The target was a DUF3303 domain-containing protein from a Flavobacteriaceae bacterium.

Target sequence: MESVKMIWDFYGPNAEAIAKHHEKHVGEFAISECLETVTTGTSKIVDGHYMAFMIVPNEQVMHLREILKPHRGQRYFPEN

Starting antibody Fv, numbered sequentially along each chain: VH: EVQLVESGGGLVQPGGSLRLSCAASGFTVSDYEMHWVRQAPGQGLEWVAYIFTLFDYTSYADSVKGRFTISADTSKNTAYLQMNSLRAEDTAVYYCARLDVYRGSGDYPGAMAYWGQGTLVTVSS VL: DIQMTQSPSSLSASVGDRVTITCRASQSISSPVAWYQQKPGKAPKLLIYSNSNLQSGVPSRFSGSRSGTDFTLTISSLQPEDFATYYCQQELGGGRGYTFGQGTKVEIK

Predicted starting complex, target first:
């Protein structure tokens, strides 16, 4: 299944905390919308730059992009 | 078969403009990050810009920000690099490349698996 | 901001030798490295993605690894067709783009 990693970037000394808060927010949204194939997480890019992400199936990208307003996206294939 | 064919290179004066094209076949351009990478004569590779059309997202190297614009036309399956305010240091072979994402690569964004043959841009009086 | 310093800038080795090329990132980031081979007059060819995975069609004598901010390409037994320039490449993350090392020219003695 083709997927996209939707990404939010956060900068500054609080970037990690803000990214984790955003991950929780979008994760709760996914549960409330019963999005079974969605995965969320955070990742450190460098000191002072973290991202939160939501991995979504290709067919959901246009819809979720408009609702959740991610900053960018990347083509993604999940690990099995 | 995946193919990328660049065109539009040539000789241009400093301050001039040029538009490069990267015609793609064997895949849909909007489904992948499409990149421009340049190589000045006798020098190494320098990343220039990319577009991920599915997200309407672009990114540029600092050396070209404000002067170059990457775009794509999905109906023609082609990516473009509009180069304005050209300088002598922009002289290079310009390659387009498709970024492939590999199954099992969790956080990895992929690598540039397919490249065109390159098109030469010469900026000279 | 993040720079990839590739070493050595050139090397000379005999057929059958083990060759090691290193890239060092100026900062620790999570992004993996890809390795490319380029022969004169040709476009680069992907060898290794995600630090250590071989691209389809690449001989198994090529391998890659990571230790912290050091990334390594190894050719276990150098062949005459391996004469080329090799580049490492890392995504900077945050949509800020990509960076290449300066290149390593490998010459066969």
């Amino acid at each position: 299944m083709e997927s996209v990693k939707m990404i939010w970037d956060f900068y500054g000394p609080n970037a990690e905390a803000i990214a984790k808060h955003h991950e929780k927010h979008v994760g709760e949204f996914a549960i409330s919308e019963c999005l079974e194939t969605v995965t969320t997480g955070t990742s450190k890019i460098v000191d002072g730059h973290y991202m939160a992400f939501m991995i979504v199936p290709n067919e959901q990208v246009m819809h979720l992009r408009e609702i959740l307003k991610p900053h960018r996206g990347q083509r993604y294939f999940p690990e099995n | 078969e995946v193919q990328l064919v660049e065109s539009g290179g040539g000789l241009v004066q400093p301050g001039g403009s040029l538009r490069l094209s990267c015609a793609a076949s064997g895949f849909t351009v909007s489904d992948y990050e499409m990149h421009w990478v340049r190589q000045a004569p006798g020098q190494g590779l320098e990343w220039v810009a990319y577009i991920f059309t599915l997200f309407d997202y672009t990114s540029y190297a600092d050396s070209v920000k404000g002067r170059f614009t990457i775009s794509a036309d999905t109906s023609k399956n082609t990516a473009y690099l509009q180069m304005n305010s050209l300088r002598a240091e922009d002289t290079a072979v310009y390659y387009c490349a498709r970024l492939d994402v590999y199954r099992g690569s969790g956080d990895y964004p992929g690598a540039m698996a397919y490249w065109g043959q390159g098109t030469l841009v010469t900026v000279s009086s | 901001d993040i720079q990839m310093t590739q070493s050595p800038s050139s090397l000379s080795a005999s057929v059958g030798d083990r060759v090691t090329i290193t890239c060092r990132a100026s900062q620790s980031i999570s992004s993996p490295v890809a390795w490319y081979q380029q022969k004169p007059g040709k476009a680069p060819k992907l060898l290794i993605y995600s630090n250590s995975n071989l691209q389809s069609g690449v001989p198994s004598r090529f391998s890659g690894s990571r230790s912290g901010t050091d990334f390594t390409l190894t050719i276990s037994s150098l062949q005459p067709e391996d004469f080329a320039t090799y580049y490492c490449q890392q995504e900077l993350g945050g949509g800020r783009g990509y960076t290449f090392g300066q290149g390593t020219k490998v010459e066969i003695k």

All structures and binding effects here were predicted by computation, and none was measured in an experiment.

## Mutant 1: H:F55L, H:G106S, L:S30Y

The first substitutions spanned the heavy (H:) and light (L:) chains; target residues carry no prefix. In CDR-H2, H:F55 lay against V4, M6, V61, R65, P70, R72 and G73. H:G106 in CDR-H3 had no steady contact, and L:S30 in CDR-L1 hydrogen-bonded to the K44 backbone.

Predicted affinity rose sharply, making this the current lead. In a shifted pose, H:L55 touched V4, M6 and R72 and hydrogen-bonded through its backbone to R65, while H:S106 grazed K44 and I45. L:Y30 covered Y11, G12 and G48 and made a backbone hydrogen bond to H49. That added aromatic surface may have helped, though no substitution was tested alone.

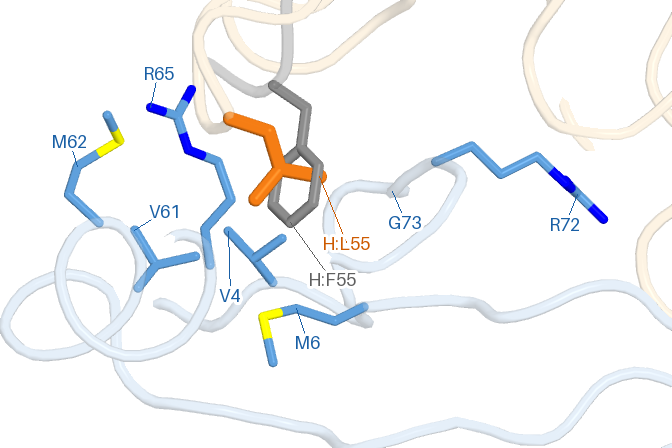
H:F55L near V4, M6, R65 and R72, with the old side chain gray, the new one orange and target residues blue. Throughout, dashed lines are the polar contacts of just the one model drawn; some don't hold up in repeat predictions, and the text doesn't count them.

## Mutant 2: H:S106F, H:Y108Q, L:Y30D

In CDR-H3, H:S106 brushed K44 and I45, and H:Y108 just reached Q74. L:Y30 rested on Y11, G12 and G48.

Predicted affinity fell steeply, and the mutant could not be placed reliably on the target. Trading the ring of L:Y30 for a small, charged group was one plausible cause.

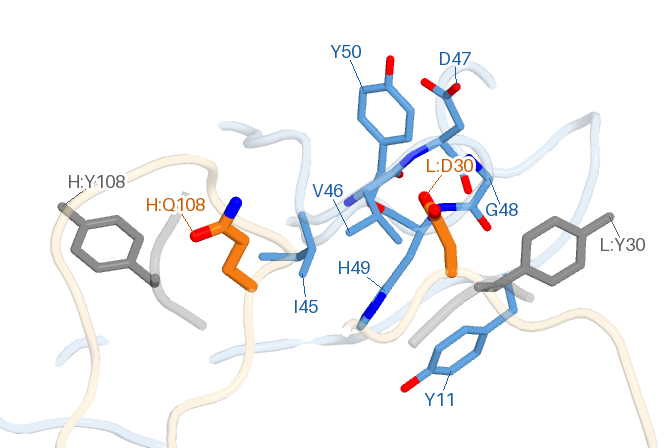
L:Y30D and H:Y108Q laid onto the current lead's pose, with Y11, I45, G48 and H49.

## Mutant 3: H:F52H, H:R103K, H:Y108H

H:F52 in CDR-H2 pressed against V4, G73 and Q74, whereas H:R103 only skimmed F77 and H:Y108 skimmed Q74.

The result was a large fall in predicted affinity. H:K103 settled on F77 and the H:H108 backbone bonded to Q74, but H:H52 scarcely reached G73, and H:L55 lost its packing with M6 and R65. The smaller, more polar histidine may have been a poor stand-in for phenylalanine.

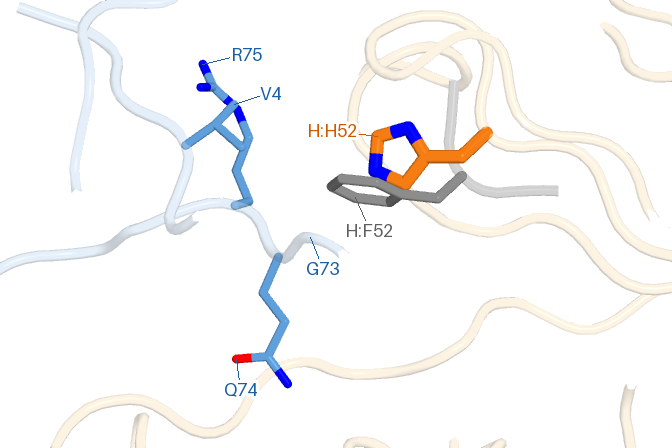
H:F52H beside V4, G73, Q74 and R75.

## Mutant 4: H:L55G, H:Y108E, L:Y30Q

H:L55 sat against V4, M6, R65 and R72, H:Y108 grazed Q74, and L:Y30 covered the Y11 patch.

Predicted affinity dropped far below that of the current lead. With no dependable pose, the cause was uncertain, though removing hydrophobic side chains from two separate patches was probably costly.

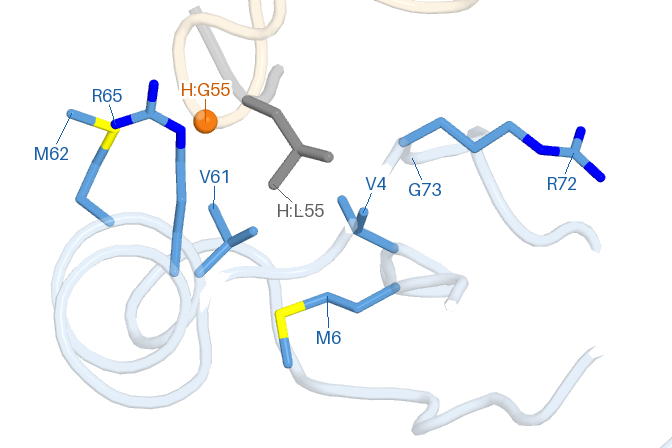
H:L55G with V4, M6, R65 and R72.

## Mutant 5: H:T58S, L:P32L

H:T58 in CDR-H2 made no lasting contact, while L:P32 in CDR-L1 leaned on I45 and V46.

This pair raised predicted affinity and joined the current lead. H:S58 stayed off the target, and L:L32 kept the same partners. Elsewhere, L:E91 lost both a salt bridge with R72 and an unfavorable approach to the like-charged D9. Leucine may have fitted the hydrophobic patch better, but the contacts offered no clear explanation.

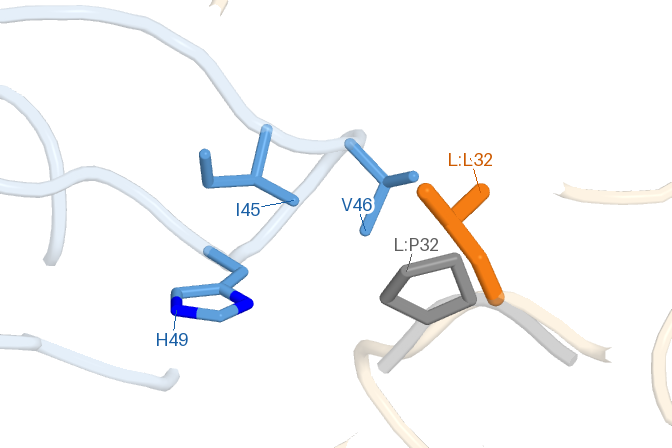
L:P32L next to I45, V46 and H49.

## Mutant 6: H:D100R

This substitution reversed the charge of a CDR-H3 residue with no stable target contact.

Predicted affinity rose, and the arginine was carried forward. It had no steady partner either, but H:Y32 gained contact with F77, H:F52 regained V4, and H:E33 hydrogen-bonded to Q74. Other contacts, including H:L55 with R72, disappeared. The benefit was presumably indirect, through loop shape or overall charge.

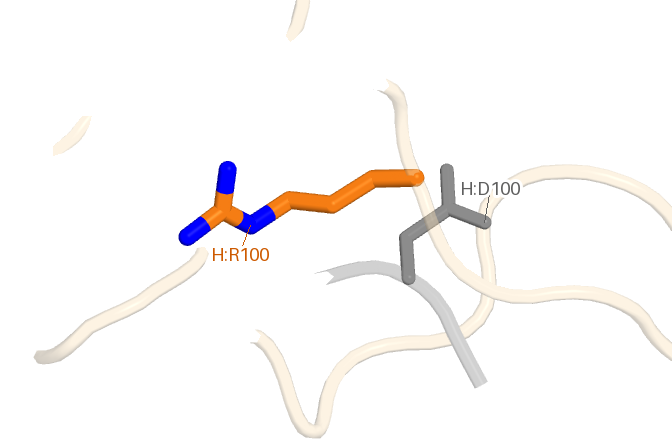
H:D100R, with no target residue near enough to draw.

## Mutant 7: H:L55F, H:G104S

H:L55 now touched V4, V61, R65 and G73, and H:G104 in CDR-H3 shared a backbone-to-backbone hydrogen bond with F77.

Together, the substitutions lowered predicted affinity sharply. H:F55 reached M6, P70 and R72 but left V4 and V61, and H:Y57 lost R72. H:S104 touched E79 instead of bonding to F77. The larger ring may have crowded its neighbors, or the F77 bond may have needed glycine's flexibility.

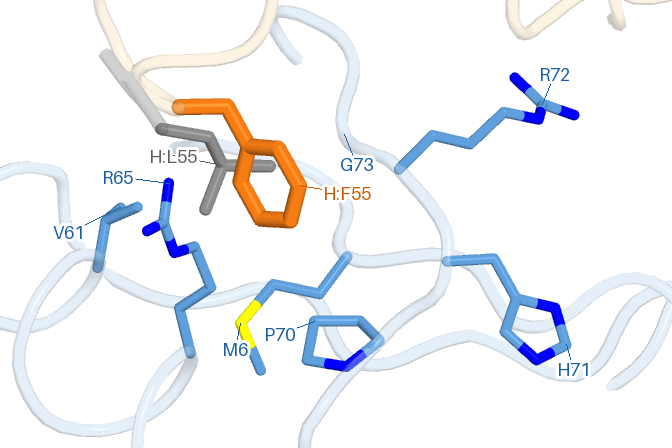
H:L55F among M6, R65, P70, R72 and G73.

## Mutant 8: H:L55W

Here only H:L55 changed, at its site against V4, V61, R65 and G73.

Predicted affinity fell. Tryptophan kept those partners and added M6, P70 and R72, but H:F52 lost V4 and H:Y57 again lost R72. A large ring here seemed to gain contacts at its neighbors' expense.

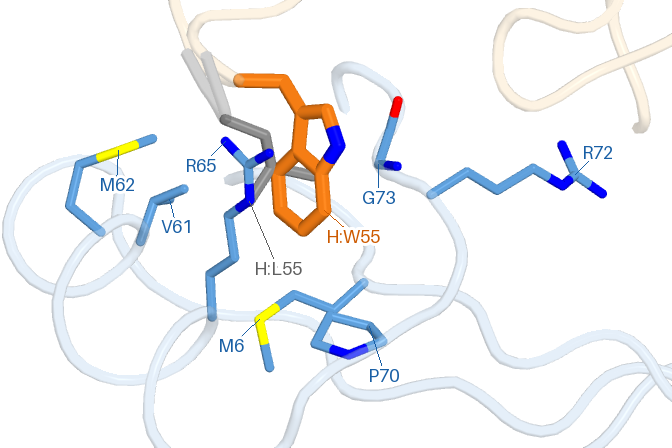
H:L55W among M6, V61, R65, P70 and R72.

## Mutant 9: H:Y102F, L:L92G

H:Y102 in CDR-H3 lay on R75 and F77 and hydrogen-bonded to the R75 backbone. L:L92 in CDR-L3 touched H49.

A rise in predicted affinity made this the current lead. H:F102 rested on Q74 and F77, and L:G92 merely brushed R72. H:E33 gained a salt bridge with R72, and the once marginal H:Y108 now nestled among I7, D9, I45, H49, M51 and R72, hydrogen-bonding to D9. Removing the leucine may have opened room beside H49, although the two substitutions were not separated.

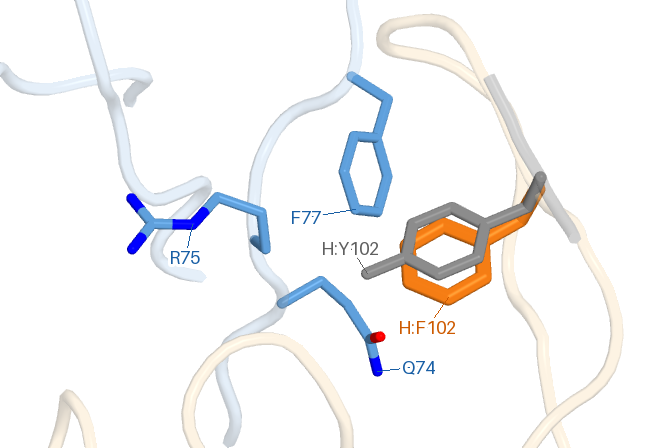
H:Y102F beside Q74, R75 and F77.

## Mutant 10: H:L54I, H:Y108R, L:Y30E

H:L54 in CDR-H2 touched V4, H:Y108 occupied its new site around I7 and M51, and L:Y30 covered Y11, G12 and G48.

Predicted affinity fell a long way. H:I54 kept V4, but H:R108 made only a backbone hydrogen bond to Q74, and L:E30 lost G12 and the H49 bond. Charged side chains probably could not replace the broad packing of the tyrosines.

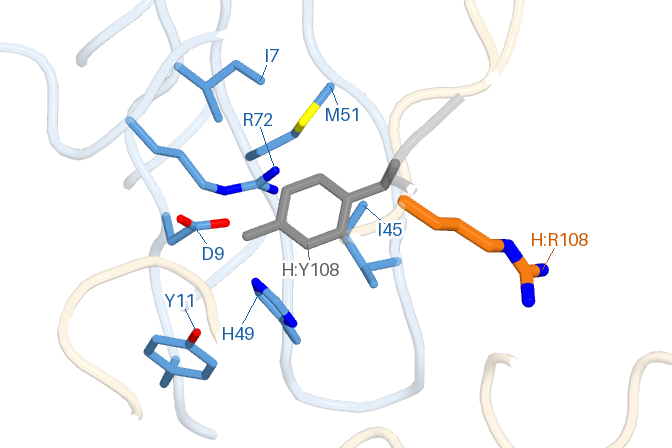
H:Y108R with I7, D9, I45, H49 and M51.

## Mutant 11: H:Y108P

This time H:Y108 alone was replaced, removing the side chain that lay against I7, D9, I45, H49, M51 and R72.

That sent predicted affinity sharply down and left no trustworthy pose. The tyrosine was likely an anchor, although proline's rigid backbone could also have distorted the loop.

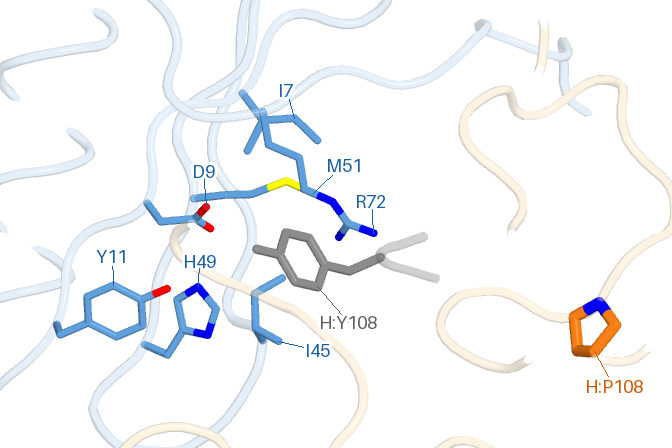
H:Y108P laid onto the current lead's pose, near I7, D9, H49 and M51.

## Mutant 12: H:Y57F, H:L99I, H:Y108K

H:Y57 in CDR-H2 contacted R65, P70, H71 and R72 and hydrogen-bonded to the P70 backbone. In CDR-H3, H:L99 grazed R72 and Q74, and H:Y108 filled the site around I7.

The fall in predicted affinity was large. H:F57 kept its packing but, without a hydroxyl, lost the bond. H:I99 had no steady contact, and H:K108 made just a backbone bond to Q74. Since arginine had behaved the same way, the vacated tyrosine site was the likeliest cause.

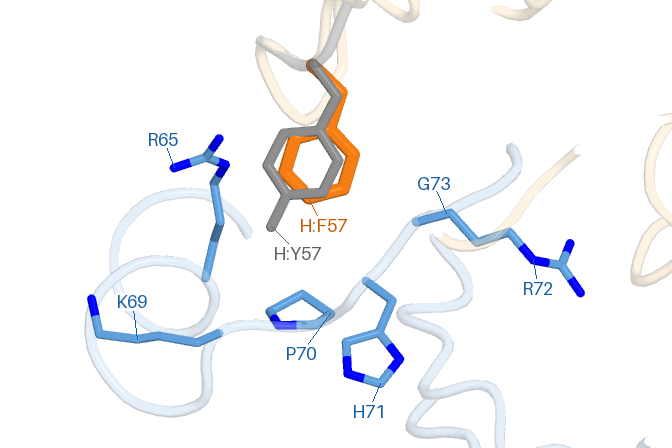
H:Y57F against R65, P70, H71 and R72.

## Mutant 13: H:E33S, H:D56S

H:E33 in CDR-H1 formed a salt bridge with R72 and a hydrogen bond with Q74. H:D56 in CDR-H2 lightly touched M62 and R65.

Predicted affinity went down. H:S33 lost both interactions, while H:S56 still brushed R65. Short and uncharged, serine probably could not take over glutamate's pairing with R72.

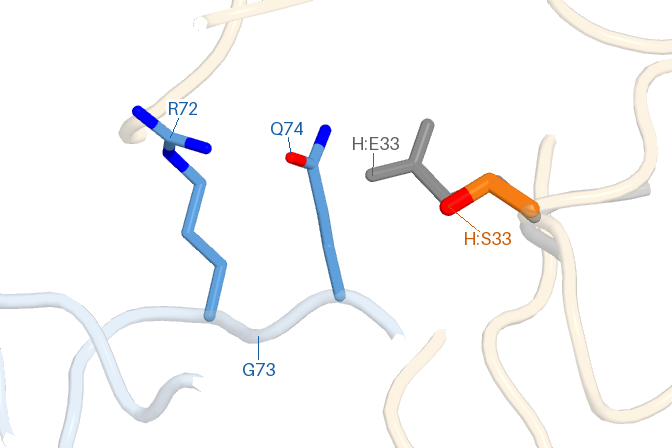
H:E33S near R72, G73 and Q74.

## Mutant 14: H:G104H, L:G94W

H:G104 held the backbone bond with F77, and L:G94 in CDR-L3 skimmed D9, Y11, H71 and R72.

Replacing both glycines cut predicted affinity substantially. L:W94 lay against D9 and H71 and made backbone bonds to D9 and Y11. However, H:H104 only grazed K5 and Y76, H:F102 left F77, and H:R103 lost its bond to P78. The disruption of CDR-H3 apparently outweighed any light-chain gain.

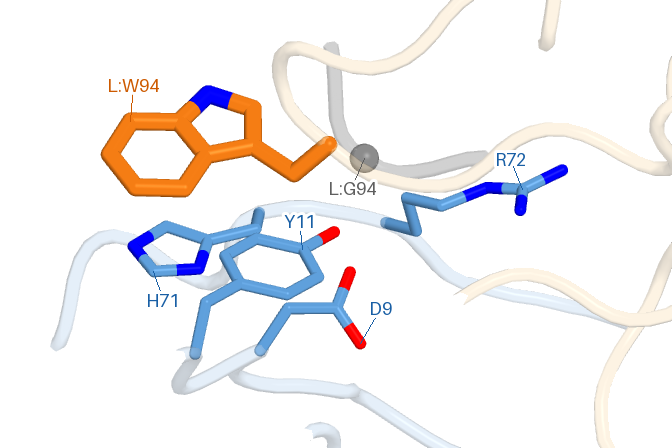
L:G94W beside D9, Y11, H71 and R72.

## Mutant 15: H:Y32N, H:L99Y, L:R96N

H:Y32 in CDR-H1 rested on F77, H:L99 brushed R72 and Q74, and L:R96 in CDR-L3 lay against Y11.

Predicted affinity dropped steeply. L:N96 kept Y11 and added a hydrogen bond to it, but neither H:N32 nor H:Y99 held a contact. F77 also lost H:F102 and H:G104, and the H:E33 salt bridge broke. These heavy-chain losses probably drove the result.

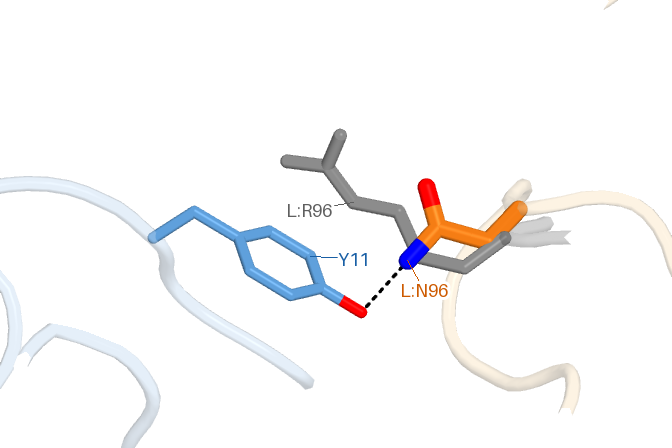
L:R96N next to Y11.

## Mutant 16: H:F102L, H:G110A, L:S31D

H:F102 sat on Q74 and F77. H:G110 in CDR-H3 just reached R72, and L:S31 in CDR-L1 just reached V46.

Relative to the current lead, predicted affinity fell. H:L102 kept Q74 but not F77, H:A110 had no stable contact, and L:D31 skimmed Y11 and V46. Losing the contact between two aromatic rings may have mattered most.

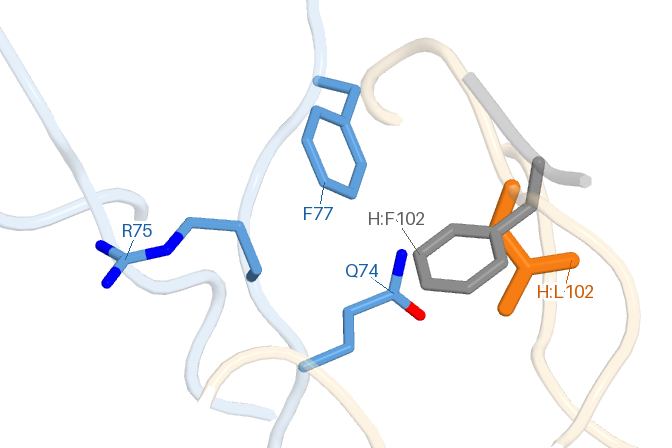
H:F102L beside Q74, R75 and F77.

## Mutant 17: H:F52N, H:F102L, H:P109L

H:F52 covered G73 and Q74, and H:F102 covered Q74 and F77. H:P109 in CDR-H3 touched Q74 and bonded through its backbone to R72.

The combination lowered predicted affinity. H:N52 hydrogen-bonded to the G73 backbone, H:L102 came off the target, and H:L109 moved to H49. R72 also lost H:E33 and H:Y57. The new contacts seemed insufficient to offset these losses.

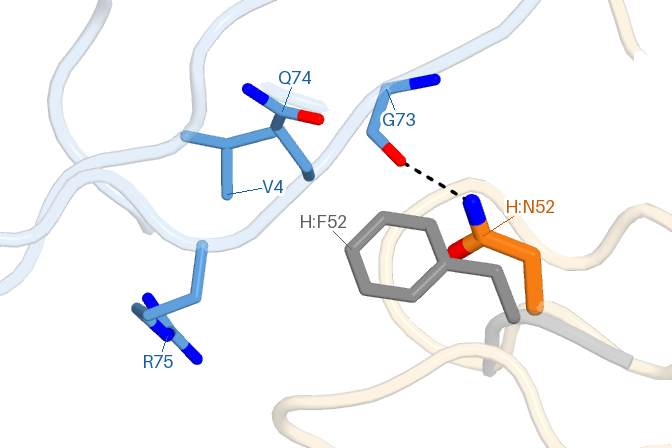
H:F52N near V4, G73, Q74 and R75.

## The final design

Mutant 9 was the best design overall, with predicted affinity far above the start and a confidently modelled interface. It carried H:F55L, H:T58S, H:D100R, H:Y102F, H:G106S, L:S30Y, L:P32L and L:L92G.

Final sequence: VH: EVQLVESGGGLVQPGGSLRLSCAASGFTVSDYEMHWVRQAPGQGLEWVAYIFTLLDYSSYADSVKGRFTISADTSKNTAYLQMNSLRAEDTAVYYCARLRVFRGSSDYPGAMAYWGQGTLVTVSS VL: DIQMTQSPSSLSASVGDRVTITCRASQSIYSLVAWYQQKPGKAPKLLIYSNSNLQSGVPSRFSGSRSGTDFTLTISSLQPEDFATYYCQQEGGGGRGYTFGQGTKVEIK

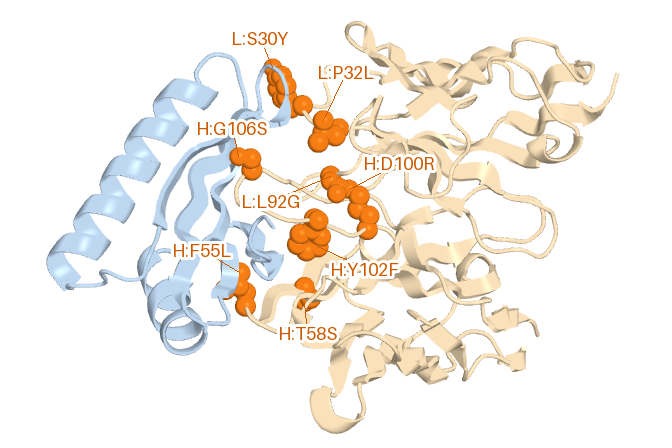
The final complex, with the target pale blue, the binder pale orange and the substituted side chains as orange spheres.

## What this target wanted

The predictions favored aromatic side chains on several patches: H:Y108 among I7, I45, H49 and M51 with a hydrogen bond to D9, L:Y30 over Y11, G12 and G48, H:F52 on G73 and Q74, and H:Y32 and H:F102 around F77. They also favored an acidic H:E33 opposite R72, with H:Y57 alongside, and leucines at H:55 by R65 and L:32 by I45 and V46.

Glycine seemed useful at H:104 for pairing with the F77 backbone, and perhaps at L:92 for leaving room. Arginine was preferred to aspartate at H:100 even without steady target contact.

The predictions argued against tryptophan at H:55 and proline at H:108, each tested alone. Evidence from combined substitutions was less certain, but it warned against swapping the interface rings for charged or small polar groups, enlarging H:G104, or gaining new contacts at the cost of those with R72 and F77.